# A nanobody at the helix and strand of a GRAM domain

A glutamine on one of the target's helices lay at the centre of this site, with a strand on one side and a proline-rich C-terminal tail on the other. The target was a GRAM domain-containing protein from Eubacteriales, possibly one domain of a longer chain. All structures and outcomes here came from computation, and none was measured.

Target sequence: MKDAFIASLFHEGVLGGAIYLQSDKVLYRTNKSQLERKYRNLEMPYYRIKRVETGWAFCFPTVTLVMKGGPSYKFIIFNRRRFLTRFQTLKHPPY

Starting nanobody: QVQLVESGGGLVQPGRSLRLSCAASGYSIGDFLVAWYRQAPGKQRELVASILGDDIIRYADSVKGRFTISRDNGKNTVYLQMNSLKPEDTAVYYCNVRLLDYWGQGTQVTVSS

Predicted structure:
Amino acid sequence: MKDAFIASLFHEGVLGGAIYLQSDKVLYRTNKSQLERKYRNLEMPYYRIKRVETGWAFCFPTVTLVMKGGPSYKFIIFNRRRFLTRFQTLKHPPY
Amino acid sequence: QVQLVESGGGLVQPGRSLRLSCAASGYSIGDFLVAWYRQAPGKQRELVASILGDDIIRYADSVKGRFTISRDNGKNTVYLQMNSLKPEDTAVYYCNVRLLDYWGQGTQVTVSS
């Protein structure tokens, strides 16, 4: 099972990394050492995600995770359809 | 900006059929889980059916075999085909796109002699 996605975070620029869909949260990781510790390993539990928005940055597909509090997080995720399918399955399990 | 409009409800006799539509505008819903809920007077809103993509489909036990959910992404629309309707199916039916937190205004279905 592949629950890892190449993803770039919009935070003071476009920061390459990866998203991991875990059983209870979305985890973003990047190797960019200049970032605050929070943004190098960004944890977004499903219960804190209010909604999801999609869009485009030029020709790149974007996903915004809108949080119930604090900032929203916008990503470029090239395999957006697969990400959305897996995300929705994990956040809203059947039933 | 995003609107969901339910249609297709009405008054029908038991045993007849209706087809509900949930048309979205202002946003493409093809990649999102869309669900039909219903609420009868004095009762809590209950899940009827849901669809994610073309083939991840769920039904409430009370409607299995009688109702069919489907989608037409070219029309940005999700349908609920309701066959063999019973008086207990009487309710306001709502569509919902869970991740977008959008709801329609509902369409009334009344099954009565």

Residues are numbered sequentially along each chain, without an antibody scheme. The glutamine, target Q88, met all three binding loops: D31 and L33 in CDR1, L52 in CDR2 and L99 in CDR3. Each variant was compared with the baseline, the best design up to that point.

## The strand and the helix

The first variant combined Y27L, I56V and R98I. Y27 had hydrogen-bonded to target T54, including its backbone, I56 had grazed target T85, and R98 had rested against target H92. Next to the baseline, this variant was predicted to bind far worse. It could not be placed reliably on the target. Leucine has no hydroxyl to offer T54, though either other mutation could have contributed.

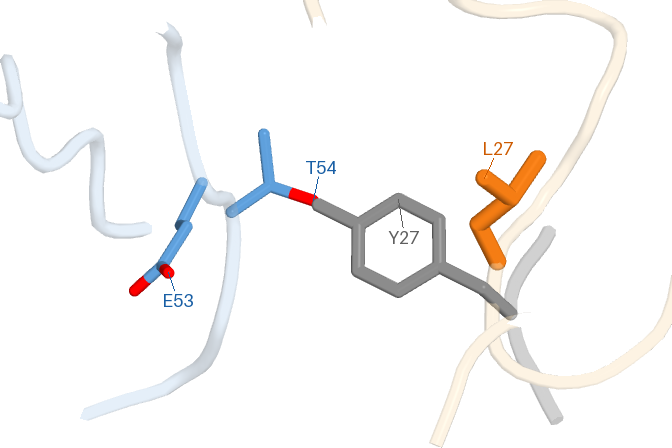
Y27L laid onto the earlier pose near target E53 and T54, with the old side chain gray, the new one orange and target residues blue. The close-ups each come from a single predicted structure, whose polar contacts are dashed; the text counts only contacts that most of the models share.

D31F and L99I came next. D31 had formed a salt bridge with target R81 and a backbone hydrogen bond to Q88. L99 had paired its backbone with target V52 and nestled among V52, F87, Q88 and K91. This binder was expected to bind far less avidly than the baseline. Its position was uncertain, plausibly because phenylalanine cannot balance the arginine's charge.

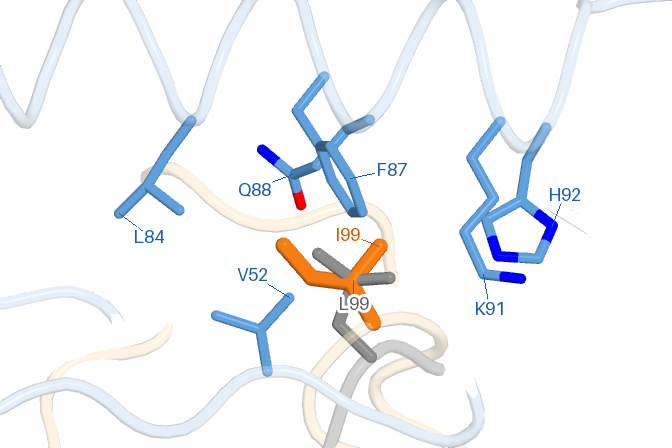
L99I among target V52, L84, F87, Q88, K91 and H92.

D31P, L52E and R98K altered the salt bridge, the leucine lying against target Q88 and the arginine beside target H92. Predicted affinity fell sharply, and no dependable complex emerged. Proline removes a charge and constrains the backbone, while glutamate puts a charge at a formerly nonpolar contact. Either might have been costly.

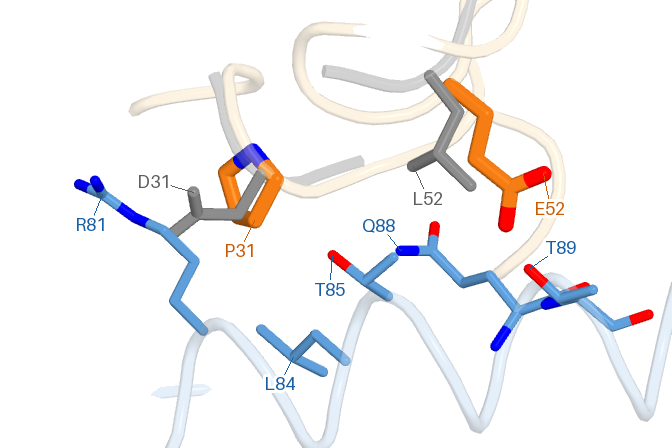
D31P and L52E laid onto the earlier pose near target R81, L84, T85, Q88 and T89.

F32Q, L52N and L99Q replaced the residues covering target L84, Q88 and the patch around V52 and F87. When they were introduced, the modelled complex was far weaker and its geometry unresolved. Three polar amides probably made poor substitutes for hydrophobic side chains that had excluded water.

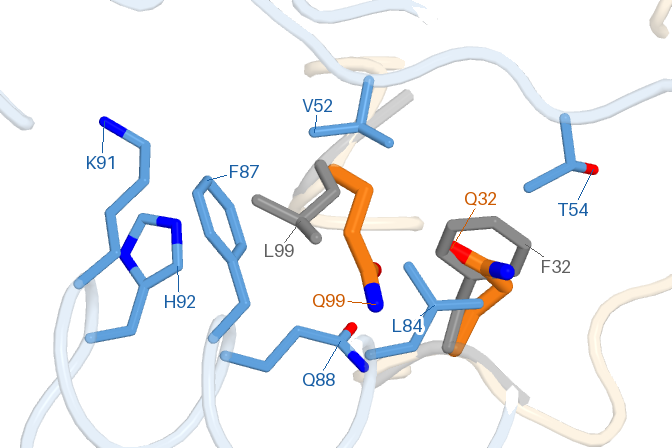
L99Q and F32Q laid onto the earlier pose near target V52, T54, L84, F87, Q88, K91 and H92.

F32S changed the ring against target L84, while L100W enlarged a residue that had only brushed target R51 and V52. The pair greatly destabilized the predicted complex, leaving no trustworthy arrangement. Serine may have left L84 uncovered, or tryptophan may have crowded the strand.

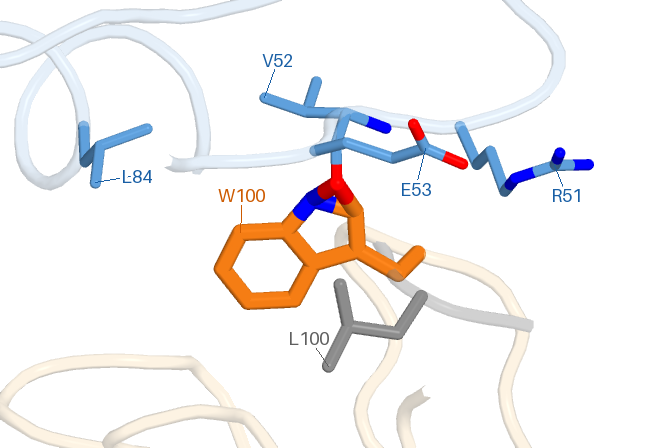
L100W beside target R51, V52, E53 and L84.

Y27F, F32L and R58F changed the binder's partners for target T54, L84 and P94. Carrying them, the binder was severely impaired in computed binding and had no settled position. The first two mutations were conservative, which hinted that the hydroxyl or the ring's shape mattered, but R58F clouded that reading.

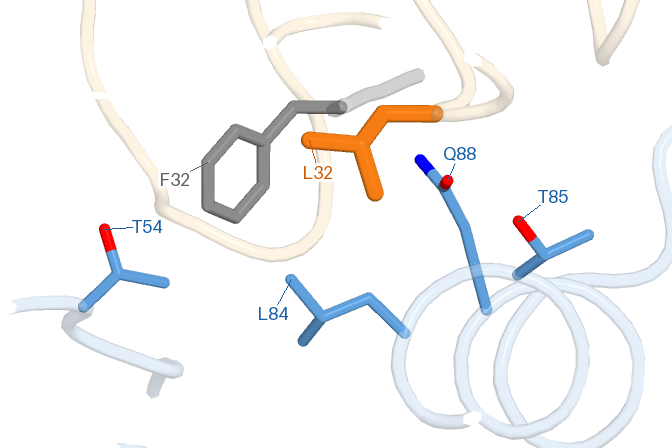
F32L near target T54, L84, T85 and Q88.

L52V and R98L shortened the side chains against target Q88 and H92. The variant was predicted to bind far worse than the baseline. No reliable placement was found, perhaps because the shorter residues could not reach their partners.

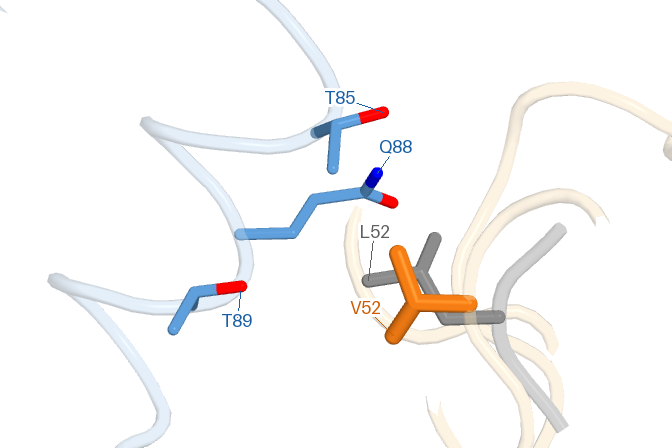
L52V near target T85, Q88 and T89.

Y27G, D31N and L100K affected the hydrogen bonds to target T54, the salt bridge to R81 and the light touch on R51 and V52. This binder was expected to hold the target far less avidly than the baseline. Its orientation was doubtful. Besides deleting the tyrosine side chain, the mutations removed a negative charge and added a positive one near target arginines, a likely electrostatic penalty.

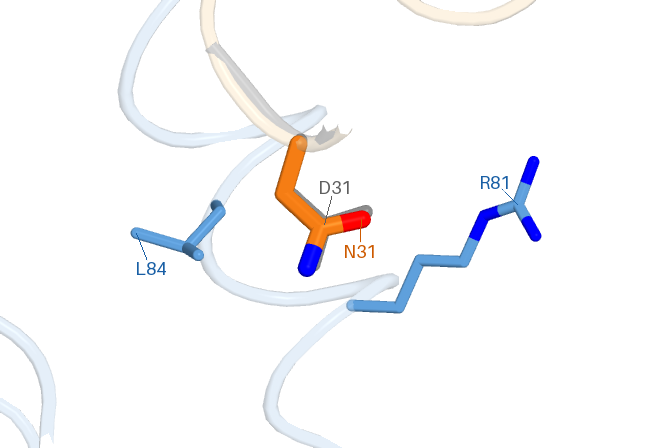
D31N beside target R81 and L84.

## The tail and the hydrophobic patch

R58N and L100G shortened residues that had lain against target P94 and skimmed target R51 and V52. Predicted affinity was reduced, again without a secure placement. Glycine may have loosened CDR3, or asparagine may have fallen short of the tail. The starting design remained the baseline.

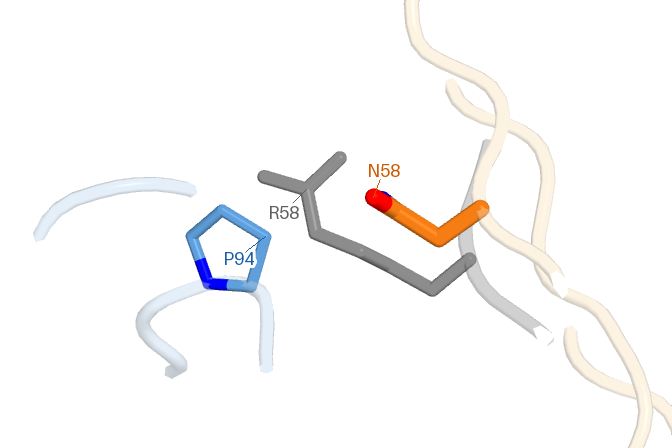
R58N beside target P94.

L33S was then paired with L99I. L33 had bonded to target Q88 through its backbone, and L99 had occupied the patch of V52, F87, Q88 and K91. With both introduced, the modelled complex was tighter, and this variant became the baseline.

S33 kept the bond to Q88, which needed no leucine side chain. I99 kept the backbone pairing and its contacts with V52, F87 and Q88, but no longer met K91. Y27 also lost its bond to the backbone of target T54. These contacts did not explain the gain. Isoleucine was evidently tolerable here, however, which cast suspicion on D31F in the second variant.

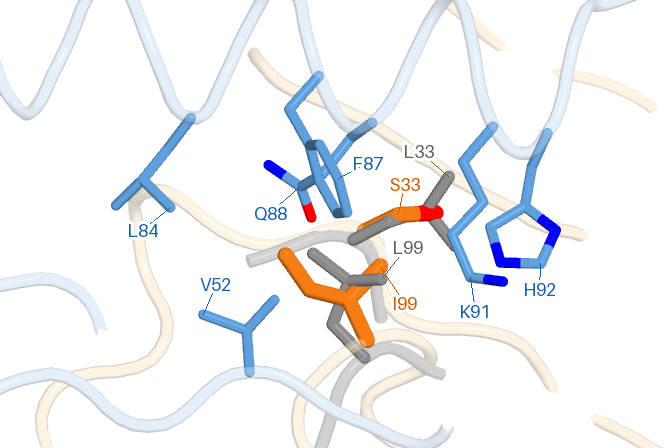
L99I and L33S near target V52, L84, F87, Q88, K91 and H92.

R58Q and Y59W followed in CDR2. In the baseline, R58 lay against target Y95, and Y59 had no consistent contact. The pair stabilized the predicted complex and was carried forward.

Q58 stayed against Y95 and added a hydrogen bond to the backbone of target P93, while W59 just brushed Y95. Neighbouring I57 now leaned on target P94 and paired its backbone with Y95. A better fit along the tail probably accounted for the gain, although neither mutation was tested alone.

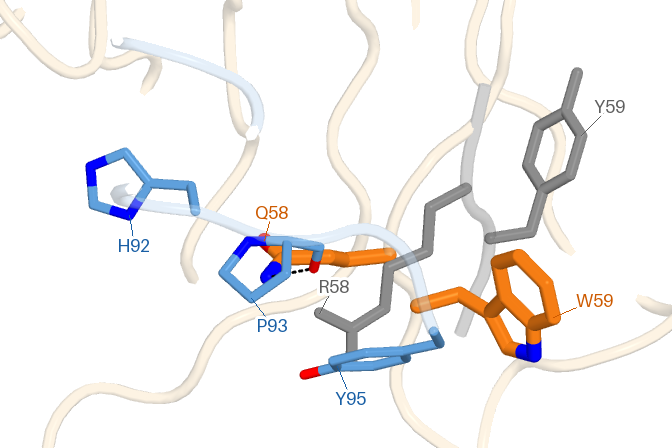
R58Q and Y59W beside target H92, P93 and Y95.

## The rim around the central glutamine

I57T and D101E changed that partner of target P94 and Y95, along with an aspartate resting against target R51. Carrying both, the binder was greatly impaired in predicted binding and could not be positioned with confidence. Threonine is less hydrophobic than isoleucine and glutamate is longer than aspartate, so either might have disturbed the fit.

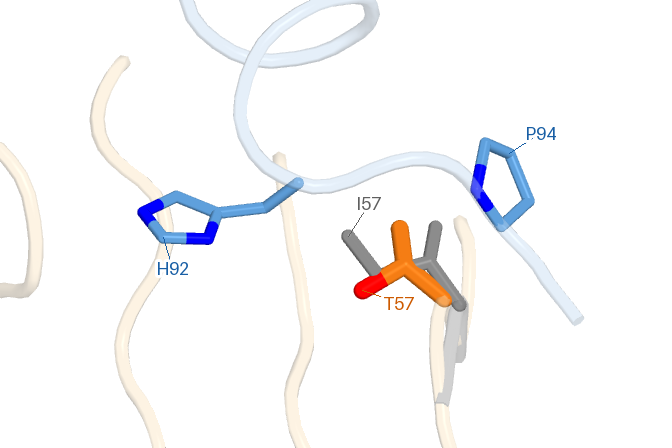
I57T laid onto the earlier pose near target H92 and P94.

Y27R and R98S replaced the tyrosine bonded to target T54 and the arginine that by now both touched and hydrogen-bonded to target H92. Against the baseline, the variant was predicted to bind far worse. R27 still bonded to T54, but S98 made no lasting contact. I57 lost its contact with P94, and Q58 lost those with P93 and Y95. This suggested that the long arginine at 98 had helped hold the tail in place.

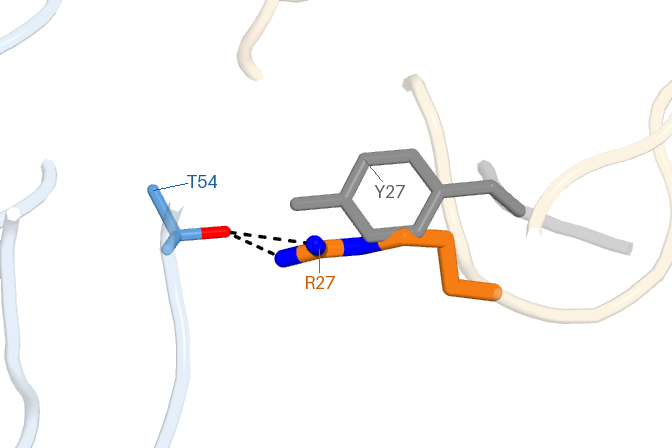
Y27R beside target T54.

S33E, I57F and D101A altered residues that had contacted target Q88, the P94–Y95 segment and R51. This binder was expected to bind much less avidly than the baseline, and its placement was unreliable. Added bulk at 33 or 57, or the loss of an acid beside R51, could have been responsible.

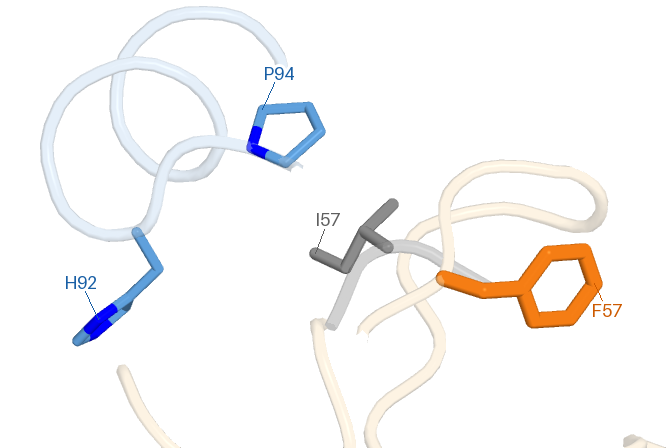
I57F laid onto the earlier pose near target H92 and P94.

L52P and L100I changed the leucine against target Q88 and the one grazing target R51 and V52. Computed affinity dropped steeply, with no credible binding geometry. Proline may have distorted CDR2 as well as uncovering Q88, though L100I could not be cleared.

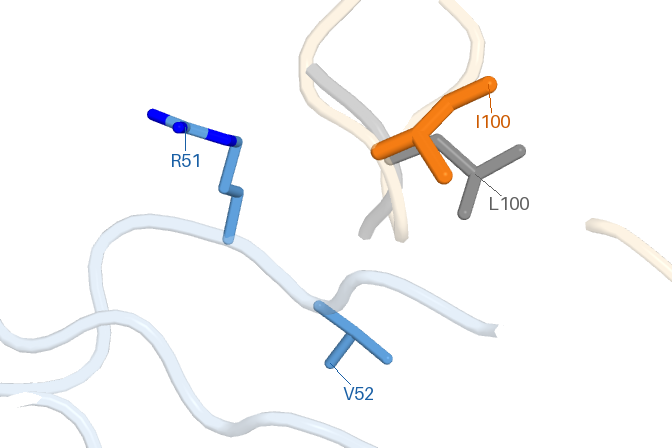
L100I laid onto the earlier pose near target R51 and V52.

S28I, D54G and I57T were combined next. The binder's S28 and D54 had made no regular contact, whereas I57 had engaged target P94 and Y95. When these were introduced, the modelled complex was tighter, and the variant became the baseline.

I28 and G54 also stayed clear of the target. T57 preserved both tail contacts, and R98 lost its hydrogen bond to H92. The contacts left the improvement unexplained. Threonine, branched like isoleucine, could evidently fit at 57, making D101E the likelier liability in their earlier pairing.

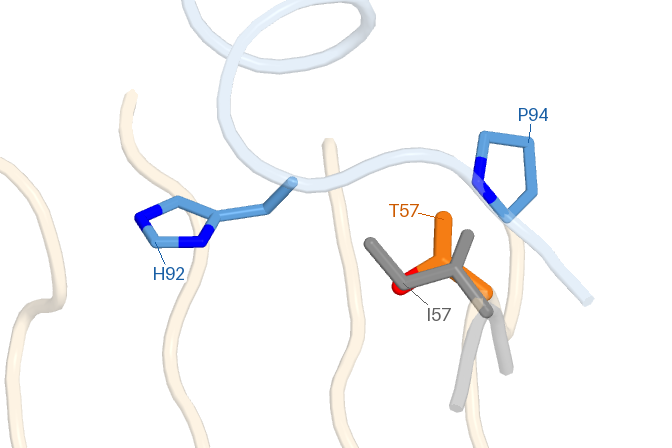
I57T beside target H92 and P94.

D31N and S33R changed the acid paired with target R81 and the serine whose backbone bonded to Q88. The pair strongly destabilized the predicted complex and left its arrangement uncertain. Losing the salt bridge while adding a bulky cation nearby was a plausible cause.

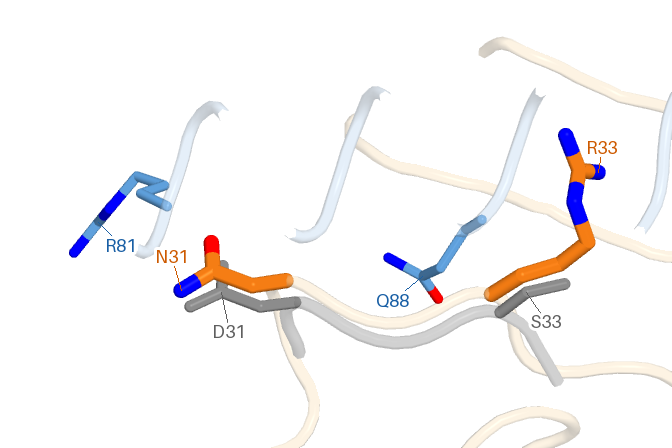
D31N and S33R near target R81 and Q88.

## The whole interface

The best design carried S28I, L33S, D54G, I57T, R58Q, Y59W and L99I. It was predicted to bind far better than the starting nanobody, through a confidently modelled interface.

Final nanobody: QVQLVESGGGLVQPGRSLRLSCAASGYIIGDFSVAWYRQAPGKQRELVASILGGDITQWADSVKGRFTISRDNGKNTVYLQMNSLKPEDTAVYYCNVRILDYWGQGTQVTVSS

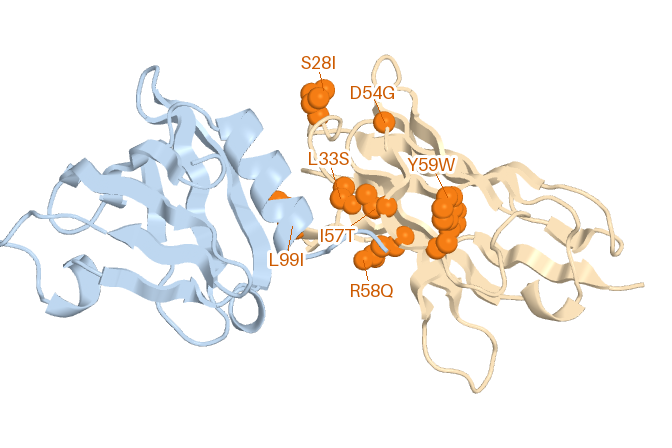
The final complex, with the target pale blue, the binder pale orange and side chains that differ from the start as orange spheres.

Because mutations always came in groups, the preferences at single positions remained inferences. At the helix, the predictions favored an acid at binder position 31 for target R81, phenylalanine at 32 against L84, and leucine at 52 against Q88. Serine at 33 sufficed for a backbone bond to Q88. At the strand, they favored tyrosine at 27 for T54, a hydrophobic residue such as isoleucine at 99 against V52 and F87, leucine at 100, and aspartate at 101 beside R51. Along the tail, they favored arginine at 98 against H92, threonine or isoleucine at 57 against P94, and glutamine at 58 to reach the backbone of P93.

The changes to avoid were those seen only in variants with weaker predicted binding: removing the charge at 31, placing polar residues at 32, 52 or 99, putting large charged residues at 33, introducing proline at 31 or 52, and shortening the arginine at 98.